Q: The target is a DUF3168 domain-containing protein, with this sequence: MSNINEILAAILPTERVIYTGKDKPRTYCTFQRVLENAALSADDTEKQAQITYRVTLFSKTDYESTLETIKAALVAAGFYINAVEGEDYETDTGYYKIPITVQTIKS

The starting minibinder is: SLKIKDVNITIELKDGKKKKVIARALYWLDKRTGEYVLALLILFDENKEPIGHVAKIIKDKNLYEAIKKALREAAKKYGFKVNV

Predicted starting complex, target first:
């Protein structure tokens, strides 16, 4: 399974947790692990863990195409899209923020 | 593991204008069948902004043939012409 950073970085500038670049791009995202919990398969001799990530899309411009591409890429890589949360707007910076909760199985 | 291949292409819009795009394929090789499995094609404009995608499993023993199939799907989806 591909690393979530590799998948997101194939689409747009991406950093773990907080963007630390000198100048923030017009559109970028962050990702962070927010929860790991146990998942047990009846046919599995090893315990499995479910990892939940929060991906946050930041954009100063129309973000709809980028959002749909992020969703499609994560699904193609085997992640489950739990939720795309409502947009928010940071008045101080001028960015829209769109949080996305996704899950995968750690093996 | 998932692999990436970029192809630079020129598309023709409905009005006849030409536009340069980058087509990025996200794919893997199915070692059991010897087929490339393209899971996603992303189209980027000159500013590297995503302007479209094709999220369809496309298989071919030749990676470039799978990409061509995905580009033809994109052409139908977005209404442009591409010579592939």
């Amino acid at each position: 399974m591909s690393n979530i950073n590799e998948i997101l970085a194939a689409i747009l500038p991406t950093e773990r947790v907080i963007y630390t670049g000198k100048d923030k791009p017009r559109t970028y995202c962050t990702f962070q692990r927010v929860l790991e919990n146990a998942a047990l398969s009846a046919d599995d001799t090893e315990k499995q863990a479910q990892i939940t990530y929060r991906v946050t899309l930041f954009s100063k411009t129309d973000y709809e195409s980028t959002l749909e591409t992020i969703k499609a890429a994560l699904v193609a890589a085997g992640f489950y899209i739990n939720a795309v949360e409502g947009e928010d707007y940071e008045t101080d910076t001028g960015y829209y923020k769109i949080p996305i909760t996704v899950q995968t199985i750690k093996s | 593991s998932l692999k990436i291949k970029d192809v630079n292409i020129t598309i023709e819009l409905k009005d006849g204008k030409k536009k340069k795009v980058i087509a990025r394929a996200l794919y893997w090789l199915d070692k059991r069948t010897g087929e490339y499995v393209l899971a996603l094609l992303i189209l980027f404009d000159e500013n590297k902004e995503p302007i479209g995608h094709v999220a369809k499993i496309i298989k071919d023993k030749n990676l470039y043939e799978a990409i061509k199939k995905a580009l033809r799907e994109a052409a139908k989806k977005y209404g442009f012409k591409v010579n592939v």

A: All structures and outcomes here come from a structure prediction model, and none has been tested by experiment.

Q: The first variant is I42T. The binder's I42, on strand 3, packs against target T69. What happens?

A: It ranks worse than the starting design, which stays the parent. The model cannot place the variant on the target with confidence. Threonine is smaller and more polar than isoleucine, so it probably supplies too little nonpolar surface.

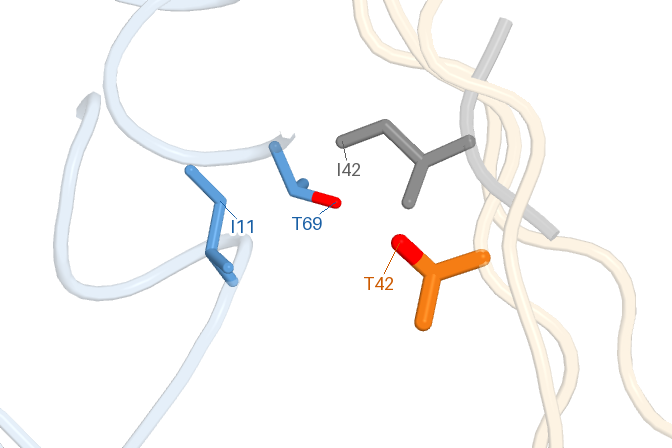
I42T beside target I11 and T69, with the old side chain in gray, the new one in orange and target residues in blue. Throughout, dashed lines are the polar contacts of just the one model drawn; the description keeps to bonds found in a majority of the models.

Q: What about A55S, at a binder loop residue that only grazes target A72?

A: The prediction is essentially unchanged, and the parent stays. Serine grazes A72 too, while binder L2 loses its packing on target S2. This fringe position seems indifferent to an added hydroxyl.

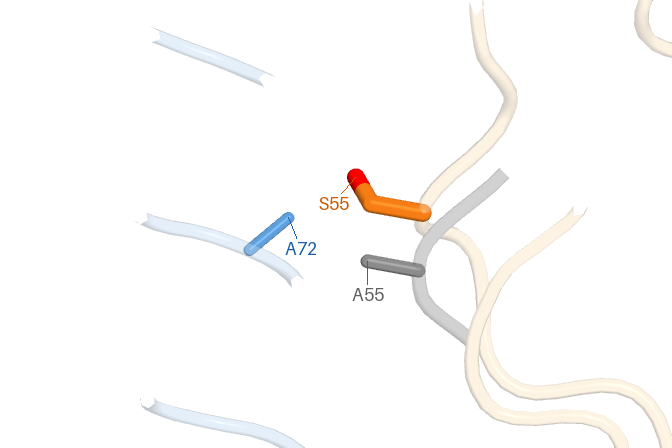
A55S, shown with target A72.

Q: On strand 2, binder R24 lies against target A10 and hydrogen-bonds to its backbone. How does R24W do?

A: It comes out behind in the prediction and is dropped. No reliable pose emerges. A rigid indole probably cannot reach the backbone as arginine's long, flexible side chain does.

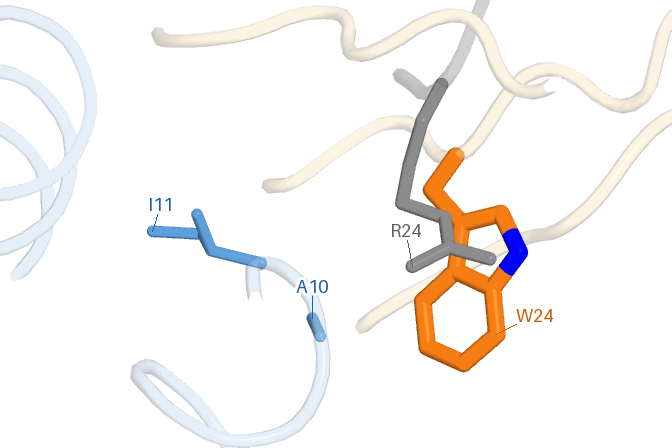
R24W, shown with target A10 and I11.

Q: Binder L40, on strand 3, rests on target A72 and A73. What does L40F do?

A: Predicted affinity rises sharply, and this becomes the parent. F40 keeps those contacts and extends to target T69 and A76, while binder I42 now also meets target I11. Alanines leave a shallow, nonpolar patch on a helix, which a broad ring likely covers better than leucine.

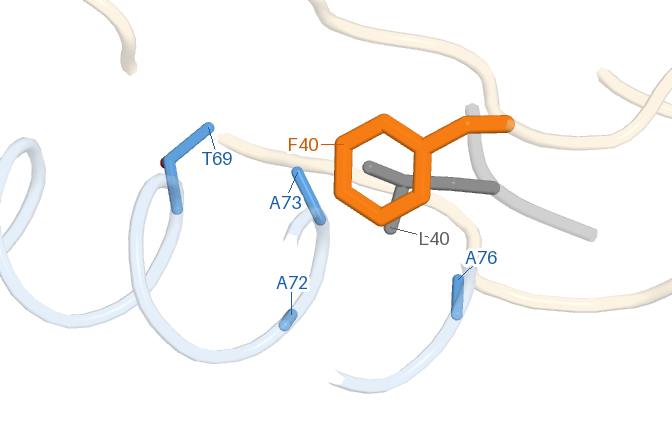
L40F, shown with target T69, A72, A73 and A76.

Q: With binder I42 now touching both I11 and T69 of the target, how does I42T fare?

A: It ranks far worse, again without a dependable pose, so isoleucine stays. Its nonpolar bulk appears to bridge two target helices, a job that F40 does not seem to take over.

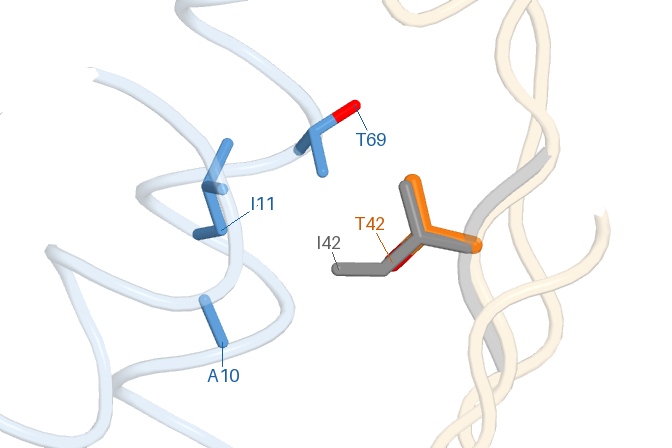
I42T laid onto the earlier design's pose, with target A10, I11 and T69.

Q: Next is I51S, on strand 4, where the binder's isoleucine hardly reaches target S65.

A: The predicted effect is positive, and the edit is carried forward. Serine hardly reaches S65 either. Elsewhere, binder E49 gains a salt bridge with target R26 and a hydrogen bond to target T27, while F40 loses target A76. The benefit may be indirect, through a resettling of the neighboring loop.

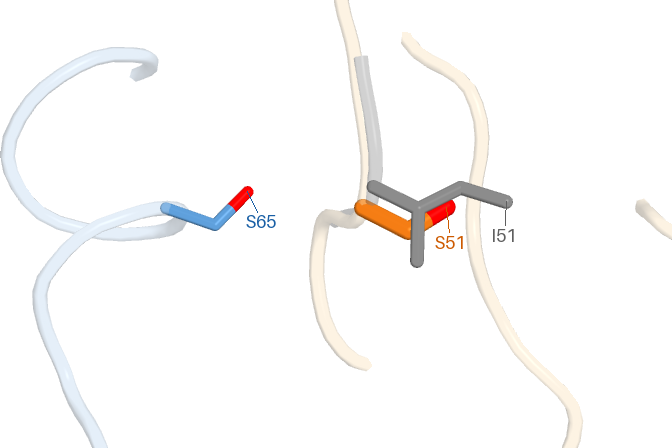
I51S, shown with target S65.

Q: Binder L26, on strand 2, packs against target A10. What comes of L26I?

A: Predicted affinity falls, so leucine is kept. Isoleucine only brushes A10, and binder L2 loses its packing on target S2. The two side chains are the same size, but isoleucine branches nearer the backbone and probably presents less of itself to the alanine.

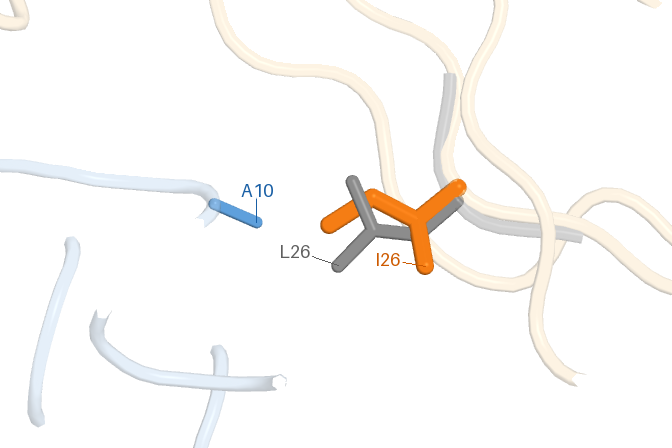
L26I, shown with target A10.

Q: In a binder loop, P50 sits on target T66 and T69 and makes a backbone hydrogen bond to target S65. And P50V?

A: This variant comes out ahead in the prediction and becomes the parent. Valine holds both threonine contacts without the bond to S65, and binder H53 gains a hydrogen bond to T69. The E49 salt bridge and L2's packing on target S2 disappear. Releasing proline's backbone constraint may let strand 4 settle better, though the mixed changes leave the cause uncertain.

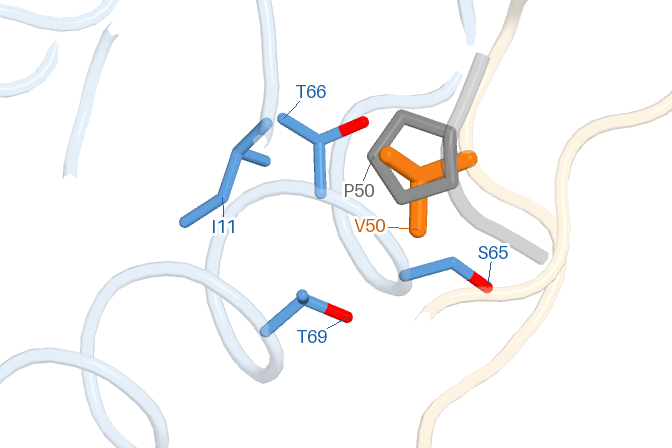
P50V, shown with target I11, S65, T66 and T69.

Q: The binder's loop residue L2 now makes only glancing contact with target S2. What is the result of L2F?

A: It ranks better and takes over as parent. F2 lies across target S2, E6, I7 and A10. The larger, flat side chain likely covers a stretch of the target's first helix that leucine leaves open.

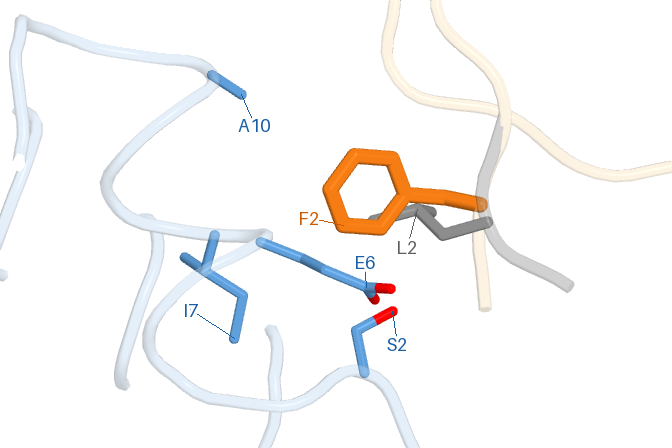
L2F, shown with target S2, E6, I7 and A10.

Q: In this parent, binder R24 still hydrogen-bonds to the backbone of target A10. What does R24W give here?

A: The predicted effect is strongly negative, with no trustworthy pose, and arginine stays. Tryptophan falls behind in both backgrounds, which suggests that the bond matters, that the ring does not fit, or both.

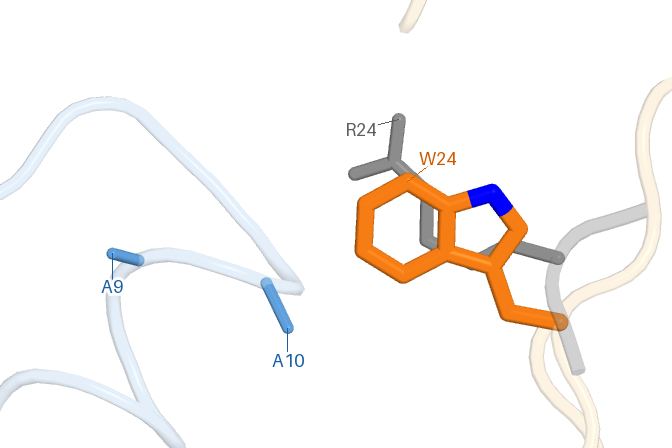
R24W, shown with target A9 and A10.

Q: How about E49I? This binder loop glutamate hydrogen-bonds to target T27.

A: It ranks about level with the parent and is not adopted. Isoleucine gives up the bond and only skims target T27 and T66. That bond seems to be worth little, perhaps because water competes for it at the edge of the interface.

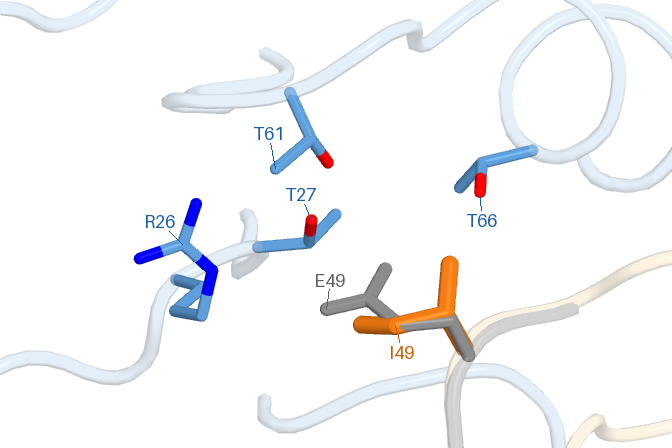
E49I, shown with target R26, T27, T61 and T66.

Q: Binder G52, on strand 4, is just within reach of target T69. What follows from G52Y?

A: Predicted affinity falls steeply, and glycine remains. Tyrosine finds no lasting contact with the target. Binder S1 gains a hydrogen bond to target E6, and the backbones of F2 and S51 bond to target S2 and S65, but E49 loses target T27 and V50 loses a contact with S65. The contacts do not explain so large a fall; the ring may disturb the binder's own packing.

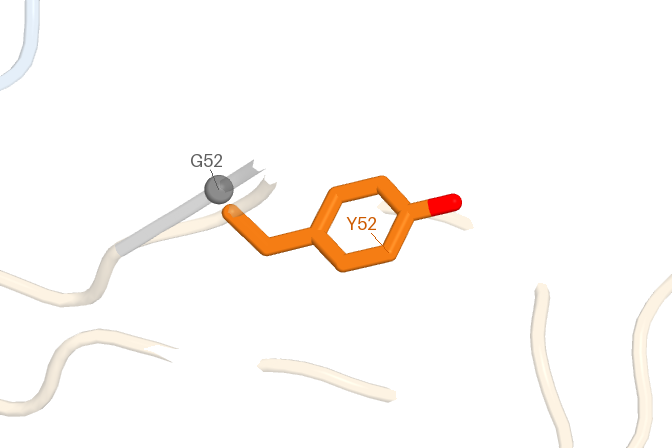
G52Y, with no target residue close enough to be drawn.

Q: On strand 3, binder F44 packs against target I11. How does F44I compare?

A: It comes out behind in the prediction and is set aside. I44 makes no steady contact with the target, and V50 loses target S65, although binder I4 picks up target A10. Isoleucine is probably too short to reach I11 from here.

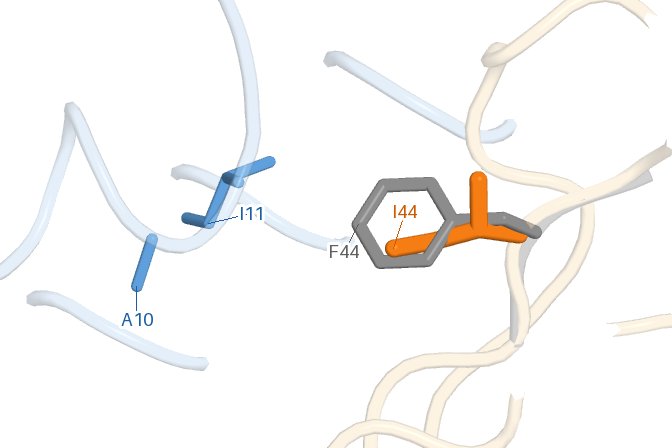
F44I, shown with target A10 and I11.

Q: Binder H53, on strand 4, lies against target E68, T69 and A72 and hydrogen-bonds to T69. What about H53K?

A: It ranks much worse, so histidine is retained. Lysine touches the same residues but loses the hydrogen bond and forms no salt bridge with E68. The backbone of binder F2 gains a bond to target S2. Histidine's compact ring likely combines packing and hydrogen bonding in a way that a flexible chain cannot.

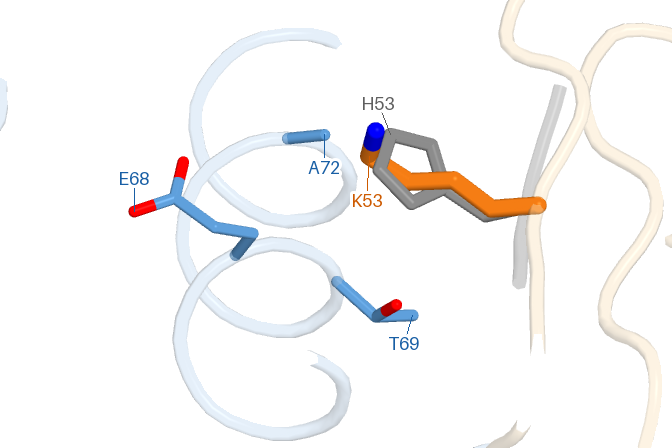
H53K, shown with target E68, T69 and A72.

Q: Binder F2 covers target S2, E6, I7 and A10. What does F2Y change?

A: The predicted effect is negative, and phenylalanine stays. Y2 touches S2 and makes a backbone hydrogen bond to it, but leaves E6, I7 and A10. The hydroxyl may be hard to accommodate against that largely nonpolar patch, displacing the ring.

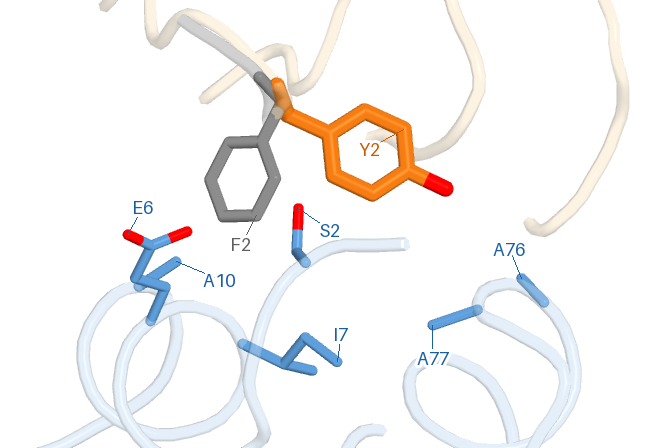
F2Y, shown with target S2, E6, I7, A10, A76 and A77.

Q: And L26G, where the binder's leucine rests on target A10?

A: Predicted affinity falls a long way, and the edit is discarded. Glycine makes no stable contact, and the binder shifts on the target. F40 loses target A72, F44 loses I11 and E49 loses T27. In exchange, binder I4 meets target A10, W28 meets A76 and the backbone of F2 bonds to S2. Together with L26I, this suggests that leucine's reach and shape help seat the binder, though glycine may also loosen the strand.

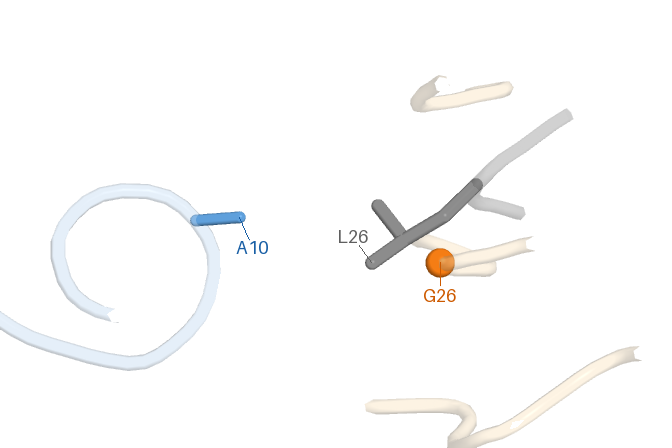
L26G, shown with target A10.

Q: Which design is best overall?

A: The one carrying L40F, I51S, P50V and L2F. It ranks far better than the start, and its interface is predicted with confidence. Its sequence is: SFKIKDVNITIELKDGKKKKVIARALYWLDKRTGEYVLAFLILFDENKEVSGHVAKIIKDKNLYEAIKKALREAAKKYGFKVNV

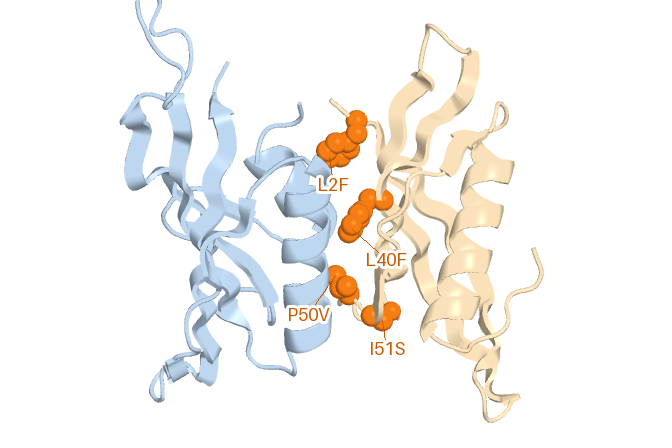
The final complex, with the target in pale blue, the binder in pale orange and the side chains that differ from the start as orange spheres.

Q: What does this target want from a binder?

A: The predictions favor nonpolar cover for two helical patches, one around target I7, A10 and I11, the other around T69, A72 and A73. On the binder, that means phenylalanine at 2, 40 and 44, leucine at 26 and isoleucine at 42, where it spans the patches. They also favor arginine at 24 and histidine at 53, which hydrogen-bond to the target's A10 backbone and to T69. At the edge, valine is preferred to proline at 50 and serine to isoleucine at 51, while 49 and 55 tolerate the changes tried.

They disfavor shrinking or reshaping the nonpolar side chains at 26 and 44, introducing a hydroxyl at 2 or 42, bulky rings at 24 or 52, and lysine at 53, even with target E68 close by.